Side-chain substitutions in a minibinder against a Bacillus Appr-1-p processing protein

The site on the Appr-1-p processing protein of Bacillus sp. FJAT-27916 posed a problem of mixed chemistry. Aromatic and aliphatic side chains lay among carboxylates and amides, so a binder had to cover nonpolar surface without stranding polar groups away from water. All structures and outcomes described here were computed by prediction, and none was measured.

Target sequence: MHELKEYMAGRQLEPVVFESQLLRSATRHTEEEELQDFIETNRKPPLQQVLFSFIDEKGKTDSEIYTRAGVDRKLFSKIRTNPEYHPSKRTILALGFALELQEPDLEILLQAAGYSLSESETSDLVIRFFLEKAIYDIDLVNQGLDSMNLKPLTGIL

Starting binder: SELREFLRLQKNIIHVLEFFLGVFEKEKDREKAREYIEAAKNAKTLKEAKQIKKEMIAFLREVRAQ

Predicted starting complex, target first:
Amino acid sequence: MHELKEYMAGRQLEPVVFESQLLRSATRHTEEEELQDFIETNRKPPLQQVLFSFIDEKGKTDSEIYTRAGVDRKLFSKIRTNPEYHPSKRTILALGFALELQEPDLEILLQAAGYSLSESETSDLVIRFFLEKAIYDIDLVNQGLDSMNLKPLTGIL
Amino acid sequence: SELREFLRLQKNIIHVLEFFLGVFEKEKDREKAREYIEAAKNAKTLKEAKQIKKEMIAFLREVRAQ
Repeated sequence: MHELKEYMAGRQLEPVVFESQLLRSATRHTEEEELQDFIETNRKPPLQQVLFSFIDEKGKTDSEIYTRAGVDRKLFSKIRTNPEYHPSKRTILALGFALELQEPDLEILLQAAGYSLSESETSDLVIRFFLEKAIYDIDLVNQGLDSMNLKPLTGIL
Repeated sequence: SELREFLRLQKNIIHVLEFFLGVFEKEKDREKAREYIEAAKNAKTLKEAKQIKKEMIAFLREVRAQ
């Protein structure tokens, strides 16, 4: 009886405490692993990677794209070289039009910058109209925006 | 490729001007837009289409300023 009680007490105290601490530690690690795994699984490429992949895919130069978009060379260089720089939505749209991206690819580019096209915003509906018509000329898009009392994507009208 | 660019620009000019026909309040502006549509339809070269684009944008800006 004495040996069994000590055996059970030793096993209960030491194994239970060890198992409880191990379980809590394992549970916490599992929760942290779930969050980390979710982040790794769901992380999309950053803006720079998406943008310059599209430029390469289109077989265009940086100068061709930022000139079509009406984006200043220094601003474009900042986008390329500074991963912490966040361009405006209008700048991203202008670059997307210069690349002649159809709506699915434009949404990918916008999302990489933390933006989206809204079906409730007048400016975004104007953008969708031009995309649907496959009109990518920034000067014409800017005229359409101006007709609705909206700011141009780039430049001054 | 210059032919493809011309045909695309010609089409885009016409589509944008047709949109503005529904936006203009004054008949004189609609009439001038129709003149640009006809000019775009009759254009034969990319250079001509680019000149028409430049002129229509100036016209649209002028209407806007009134």

The binder met the site with helices 1 and 3. Below, residues numbered 100 or higher are the target's, and lower numbers are the binder's unless stated otherwise. Each candidate was made from, and compared with, the best design so far, called the parent.

1. F20W enlarged a helix 1 ring that lay against Q143 and S147. The predicted verdict was a loss. Tryptophan kept only S147, while K11 lost its hydrogen bond to the K133 backbone and M56 left L140, suggesting that the larger ring shifted this parent's fit.

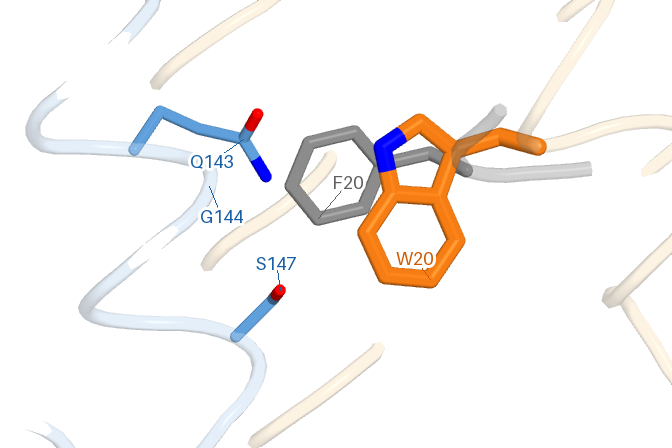
F20W beside target Q143, G144 and S147, with the old side chain gray, the new one orange and target residues blue. Only one of the repeated predictions is pictured each time, with dashes for its possible hydrogen bonds; some don't hold up in repeat predictions, and the text doesn't count them.

2. L9M, F20R and R64L replaced a leucine grazing D137, the ring at position 20, and a helix 3 arginine that formed a salt bridge with D146 and hydrogen bonds to its backbone and N149. The predicted hold became far looser. No reliable complex emerged; losing both a ring and a charge pair was a plausible cause.

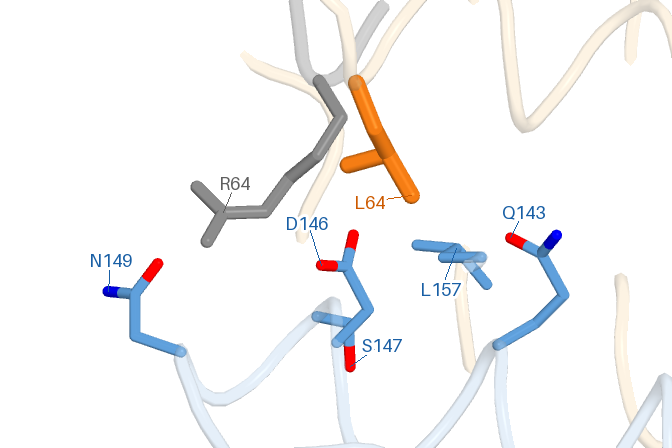
R64L with target Q143, D146, S147, N149 and L157.

3. V16P altered a helix 1 valine resting on L140. Predicted binding fell sharply. The binder could not be placed with confidence, probably because proline lacks a backbone amide hydrogen and distorts helices.

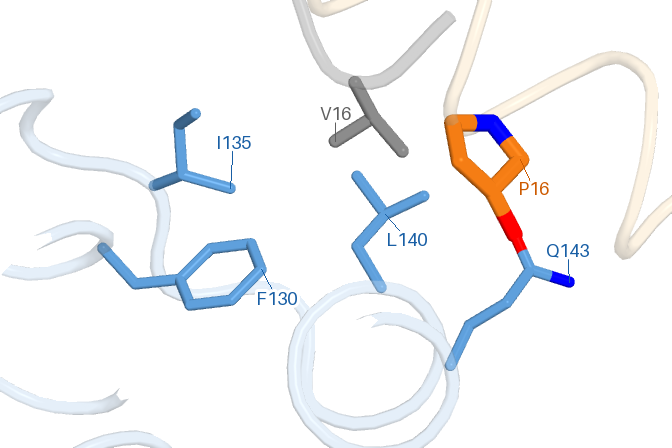
V16P with target F130, I135, L140 and Q143.

4. I57N put an amide in helix 3, where isoleucine lay against Q143. Relative to the parent, the computed interaction was much weaker. No dependable arrangement was found, suggesting that this position needed nonpolar packing despite its polar partner.

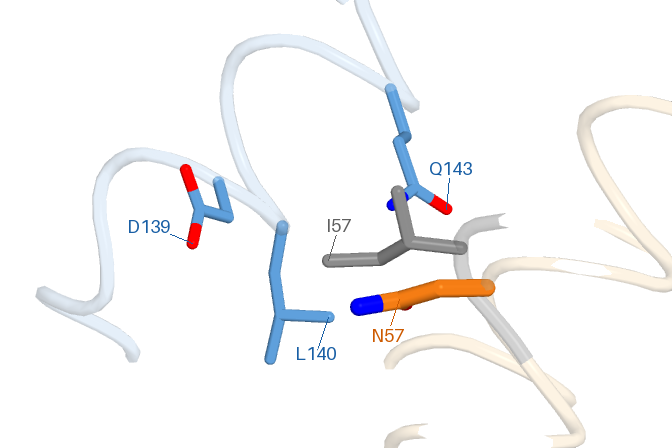
I57N with target D139, L140 and Q143.

5. I57Y and L60I changed two helix 3 residues touching Q143. When modelled, they appeared to impair binding severely. The binder's placement was uncertain; tyrosine's bulk or isoleucine's branching near the backbone may have spoiled the fit.

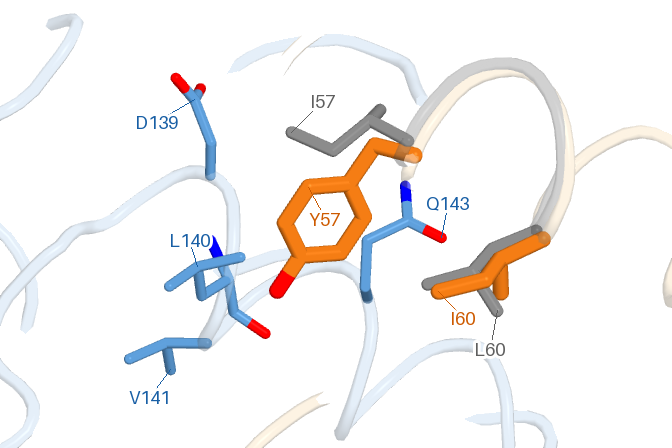
I57Y and L60I, overlaid on the parent's pose, with target D139, L140, V141 and Q143.

6. L9A, F19Y and M56R altered the light D137 contact, a helix 1 ring on F129 and a helix 3 methionine on L140. The predicted verdict was a large loss. No convincing complex formed. A charge beside L140 might have been costly, but no substitution was isolated.

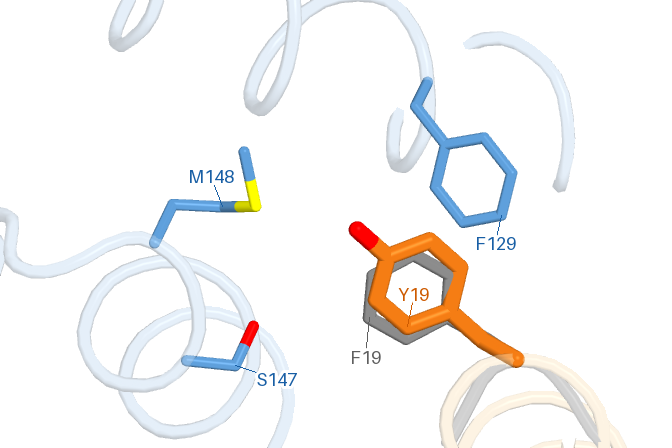
F19Y, overlaid on the parent's pose, with target F129, S147 and M148.

7. F20Q and R64H replaced the ring on Q143 and S147 and the arginine paired with D146. The expected hold was much looser. The binding geometry was unresolved; glutamine offered less nonpolar surface, and short, mostly neutral histidine was probably a poor partner for the carboxylate.

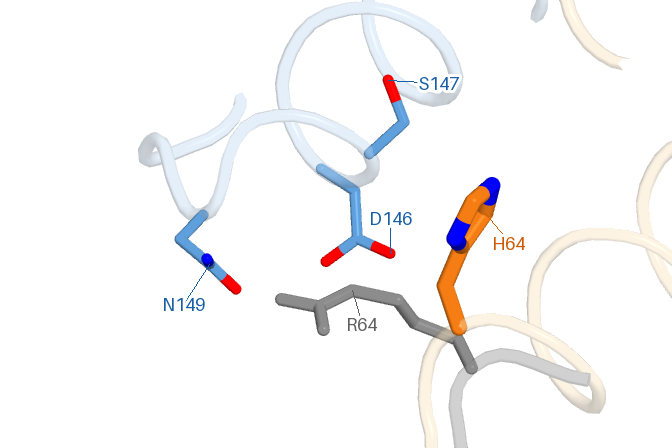
R64H, overlaid on the parent's pose, with target D146, S147 and N149.

8. I57V and L60T shortened two side chains on Q143. Predicted binding was, tentatively, unchanged. Valine retained Q143, threonine touched D146, and F19 and V23 reached M148, perhaps offsetting the lost K11 hydrogen bond and M56 packing.

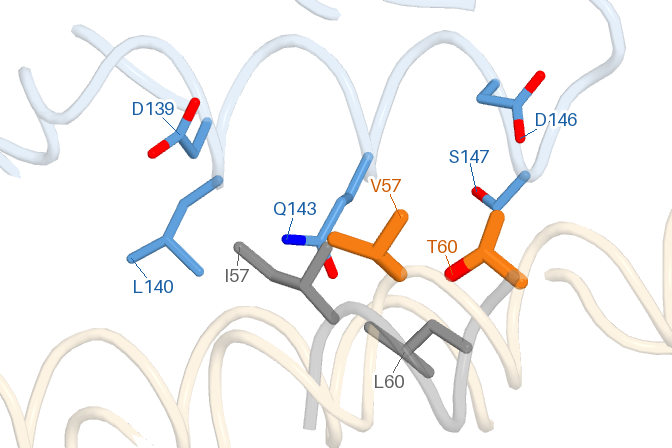
I57V and L60T with target D139, L140, Q143, D146 and S147.

9. R61D reversed the charge of a helix 3 residue lying on L157. The computed interaction was neither stronger nor weaker. Aspartate hydrogen-bonded to Q143 but sat near the like-charged D146, effects that may have cancelled.

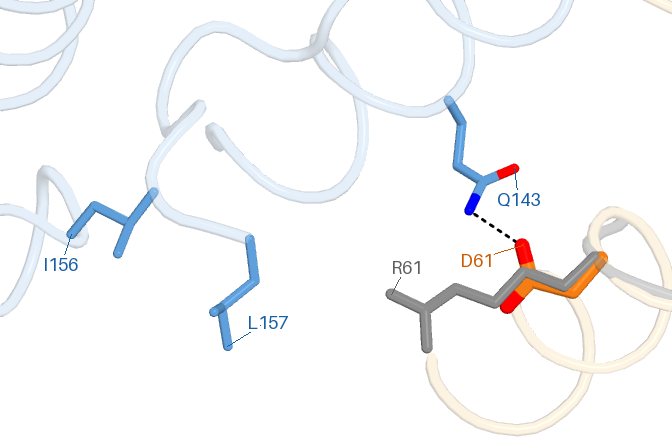
R61D with target Q143, I156 and L157.

10. F19H and R64F changed the ring on F129 and the arginine engaging D146 and N149. In the model, they greatly impaired binding. No trustworthy placement resulted. Phenylalanine could not pair with a carboxylate, although histidine's polarity may also have contributed.

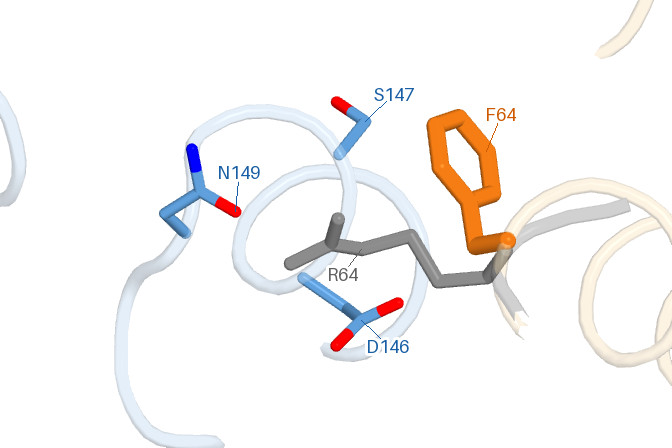
R64F, overlaid on the parent's pose, with target D146, S147 and N149.

11. V16T, R61E and R64Q altered the contacts with L140, L157 and D146, respectively. The prediction was a loss. Threonine stayed on L140, glutamate merely brushed Q143, and glutamine kept both hydrogen bonds without the salt bridge. Removing positive charge near an acidic surface may have mattered, as may the hydroxyl beside L140.

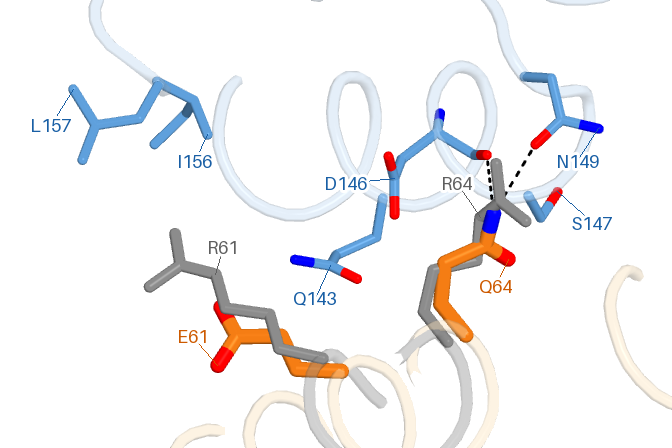
R64Q and R61E with target Q143, D146, S147, N149, I156 and L157.

12. N12G and R64K removed a helix 1 side chain on I135 and exchanged the cation facing D146. The predicted hold tightened, and this candidate became the parent. Lysine kept the salt bridge without the hydrogen bonds. Glycine hardly touched the target, but R8 now packed on Y136, L9 on D137 and I13 on L140, suggesting that helix 1 could settle closer.

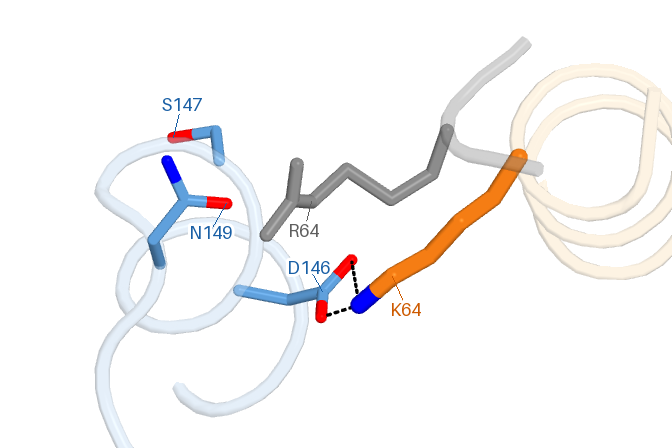
R64K with target D146, S147 and N149.

13. H15W and F19V changed helix 1 residues that, in the new parent, lay on K133 and I135 and on S147 and M148, respectively. Modelled binding appeared unchanged. Tryptophan reached F129 and F130 while valine only skimmed S147, so packing gained at one position perhaps balanced packing lost at the other.

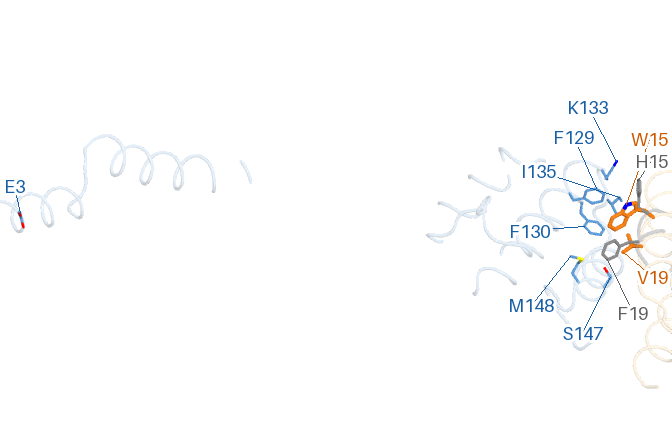
H15W and F19V with the target's E3, F129, F130, K133, I135, S147 and M148.

14. L9A and R61Q shortened the residues on D137 and L157. Relative to the parent, the predicted interaction was far weaker. Alanine made no lasting contact, glutamine grazed Q143, and the packing of R8 on Y136 and I13 on L140 disappeared. The earlier tolerance of R61D pointed to L9A, without proving it responsible.

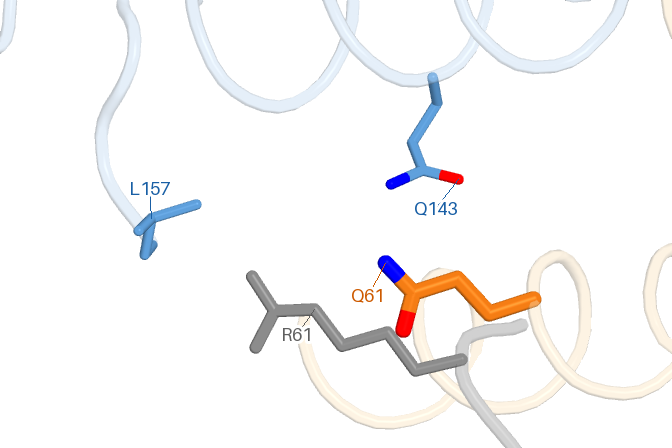
R61Q with target Q143 and L157.

15. V16N placed an amide where valine packed on F130 and L140. When modelled, it severely impaired binding. Asparagine scarcely touched either, and I13 left L140. This nonpolar patch probably offered nothing to replace the amide's hydrogen bonds with water.

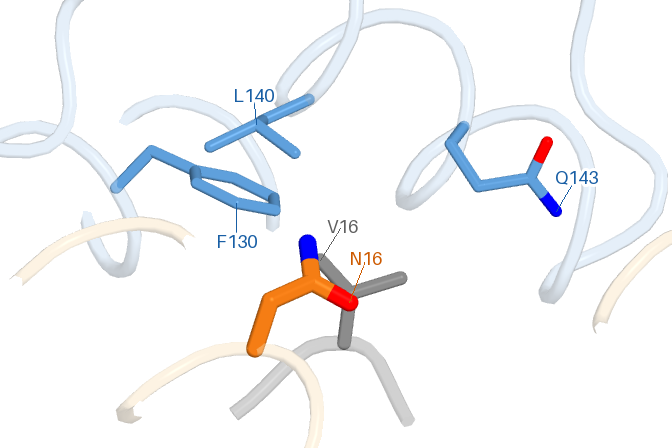
V16N with target F130, L140 and Q143.

16. L60F introduced a ring where leucine touched Q143. The predicted verdict was a large gain, and the substitution was carried forward. Phenylalanine still lay on Q143 and F20 reached G144, although K11, I57 and R61 each lost a contact. A broader face against the glutamine may have helped, but the contacts hardly explained so large an effect.

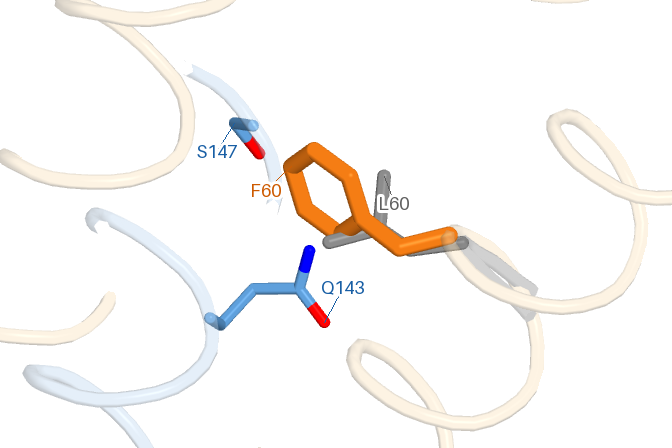
L60F with target Q143 and S147.

17. H15V, F19L and F20W replaced residues then touching I135; F129 and K133; and G144, S147 and M148, respectively. The computed hold grew tighter, and all three were retained. Valine packed on F129, K133 and I135, leucine made only glancing contacts, and tryptophan hydrogen-bonded to the Q143 backbone while packing on D146 and S147. K11 regained its hydrogen bond. Since F20W alone had been unfavorable earlier, its value probably depended on its surroundings, perhaps including a smaller residue 19.

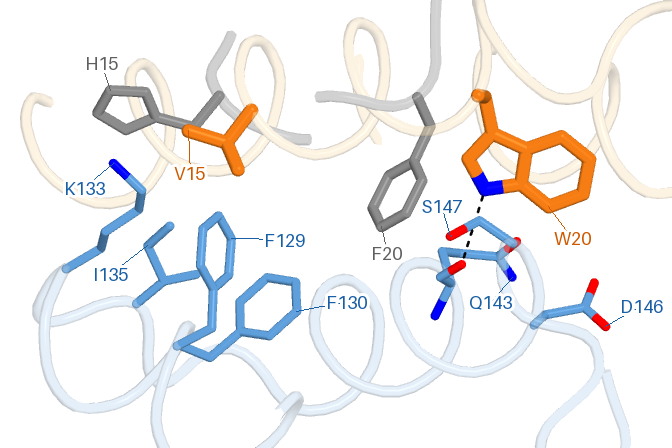
F20W and H15V with target F129, F130, K133, I135, Q143, D146 and S147.

18. F60L reverted the ring on Q143. Predicted binding was essentially unchanged, and the parent was kept. Leucine still touched Q143, and M56 returned to L140. The ring's earlier advantage apparently faded once helix 1 had changed.

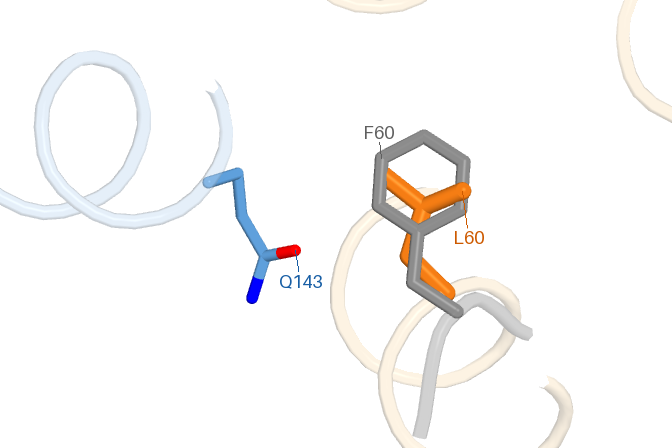
F60L with target Q143.

19. L19R replaced a leucine loosely adjoining F129, F130, G144 and S147. The computed interaction was about as strong as the parent's, which was retained. Arginine hydrogen-bonded to the S147 side chain and backbone, possibly compensating for packing lost by K11, V15 and V23.

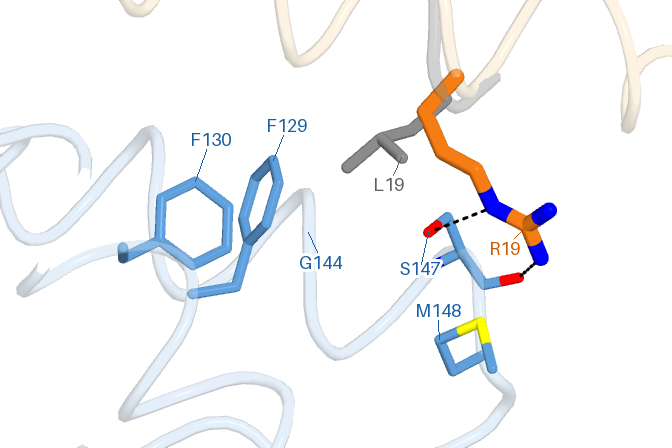
L19R with target F129, F130, G144, S147 and M148.

The best design overall was candidate 17, carrying N12G, H15V, F19L, F20W, L60F and R64K. It had a confidently modelled interface and was predicted to bind far better than the starting design.

Final binder: SELREFLRLQKGIIVVLELWLGVFEKEKDREKAREYIEAAKNAKTLKEAKQIKKEMIAFFREVKAQ

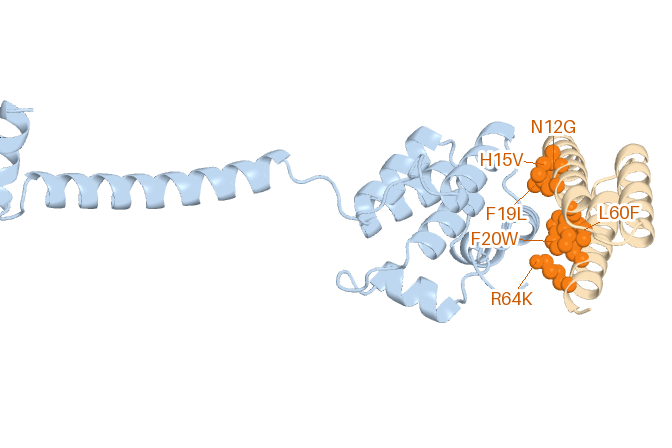
The final complex, with the target pale blue, the binder pale orange and side chains differing from the start as orange spheres.

The predictions favored a nonpolar center, with I13, V15 and especially V16 covering the target's F129, F130, I135 and L140. Along Q143 to S147 they favored an aromatic residue at 20, isoleucine or valine at 57, and phenylalanine at 60, where leucine eventually served equally well. Around this center, cations met the target's acids: R4 and R8 at E100, K53 at D137 and D139, and K64 at D146, while K11 bonded to the K133 backbone. Glycine at 12 and tryptophan at 20 were favored only in combination with other substitutions, and positions 19 and 61 each tolerated some quite different side chains. The clearest things to avoid were proline or asparagine at 16 and asparagine at 57. Removing the positive charge at 64, placing a polar residue at 20 or trimming L9 also accompanied predicted losses, although none was tested alone.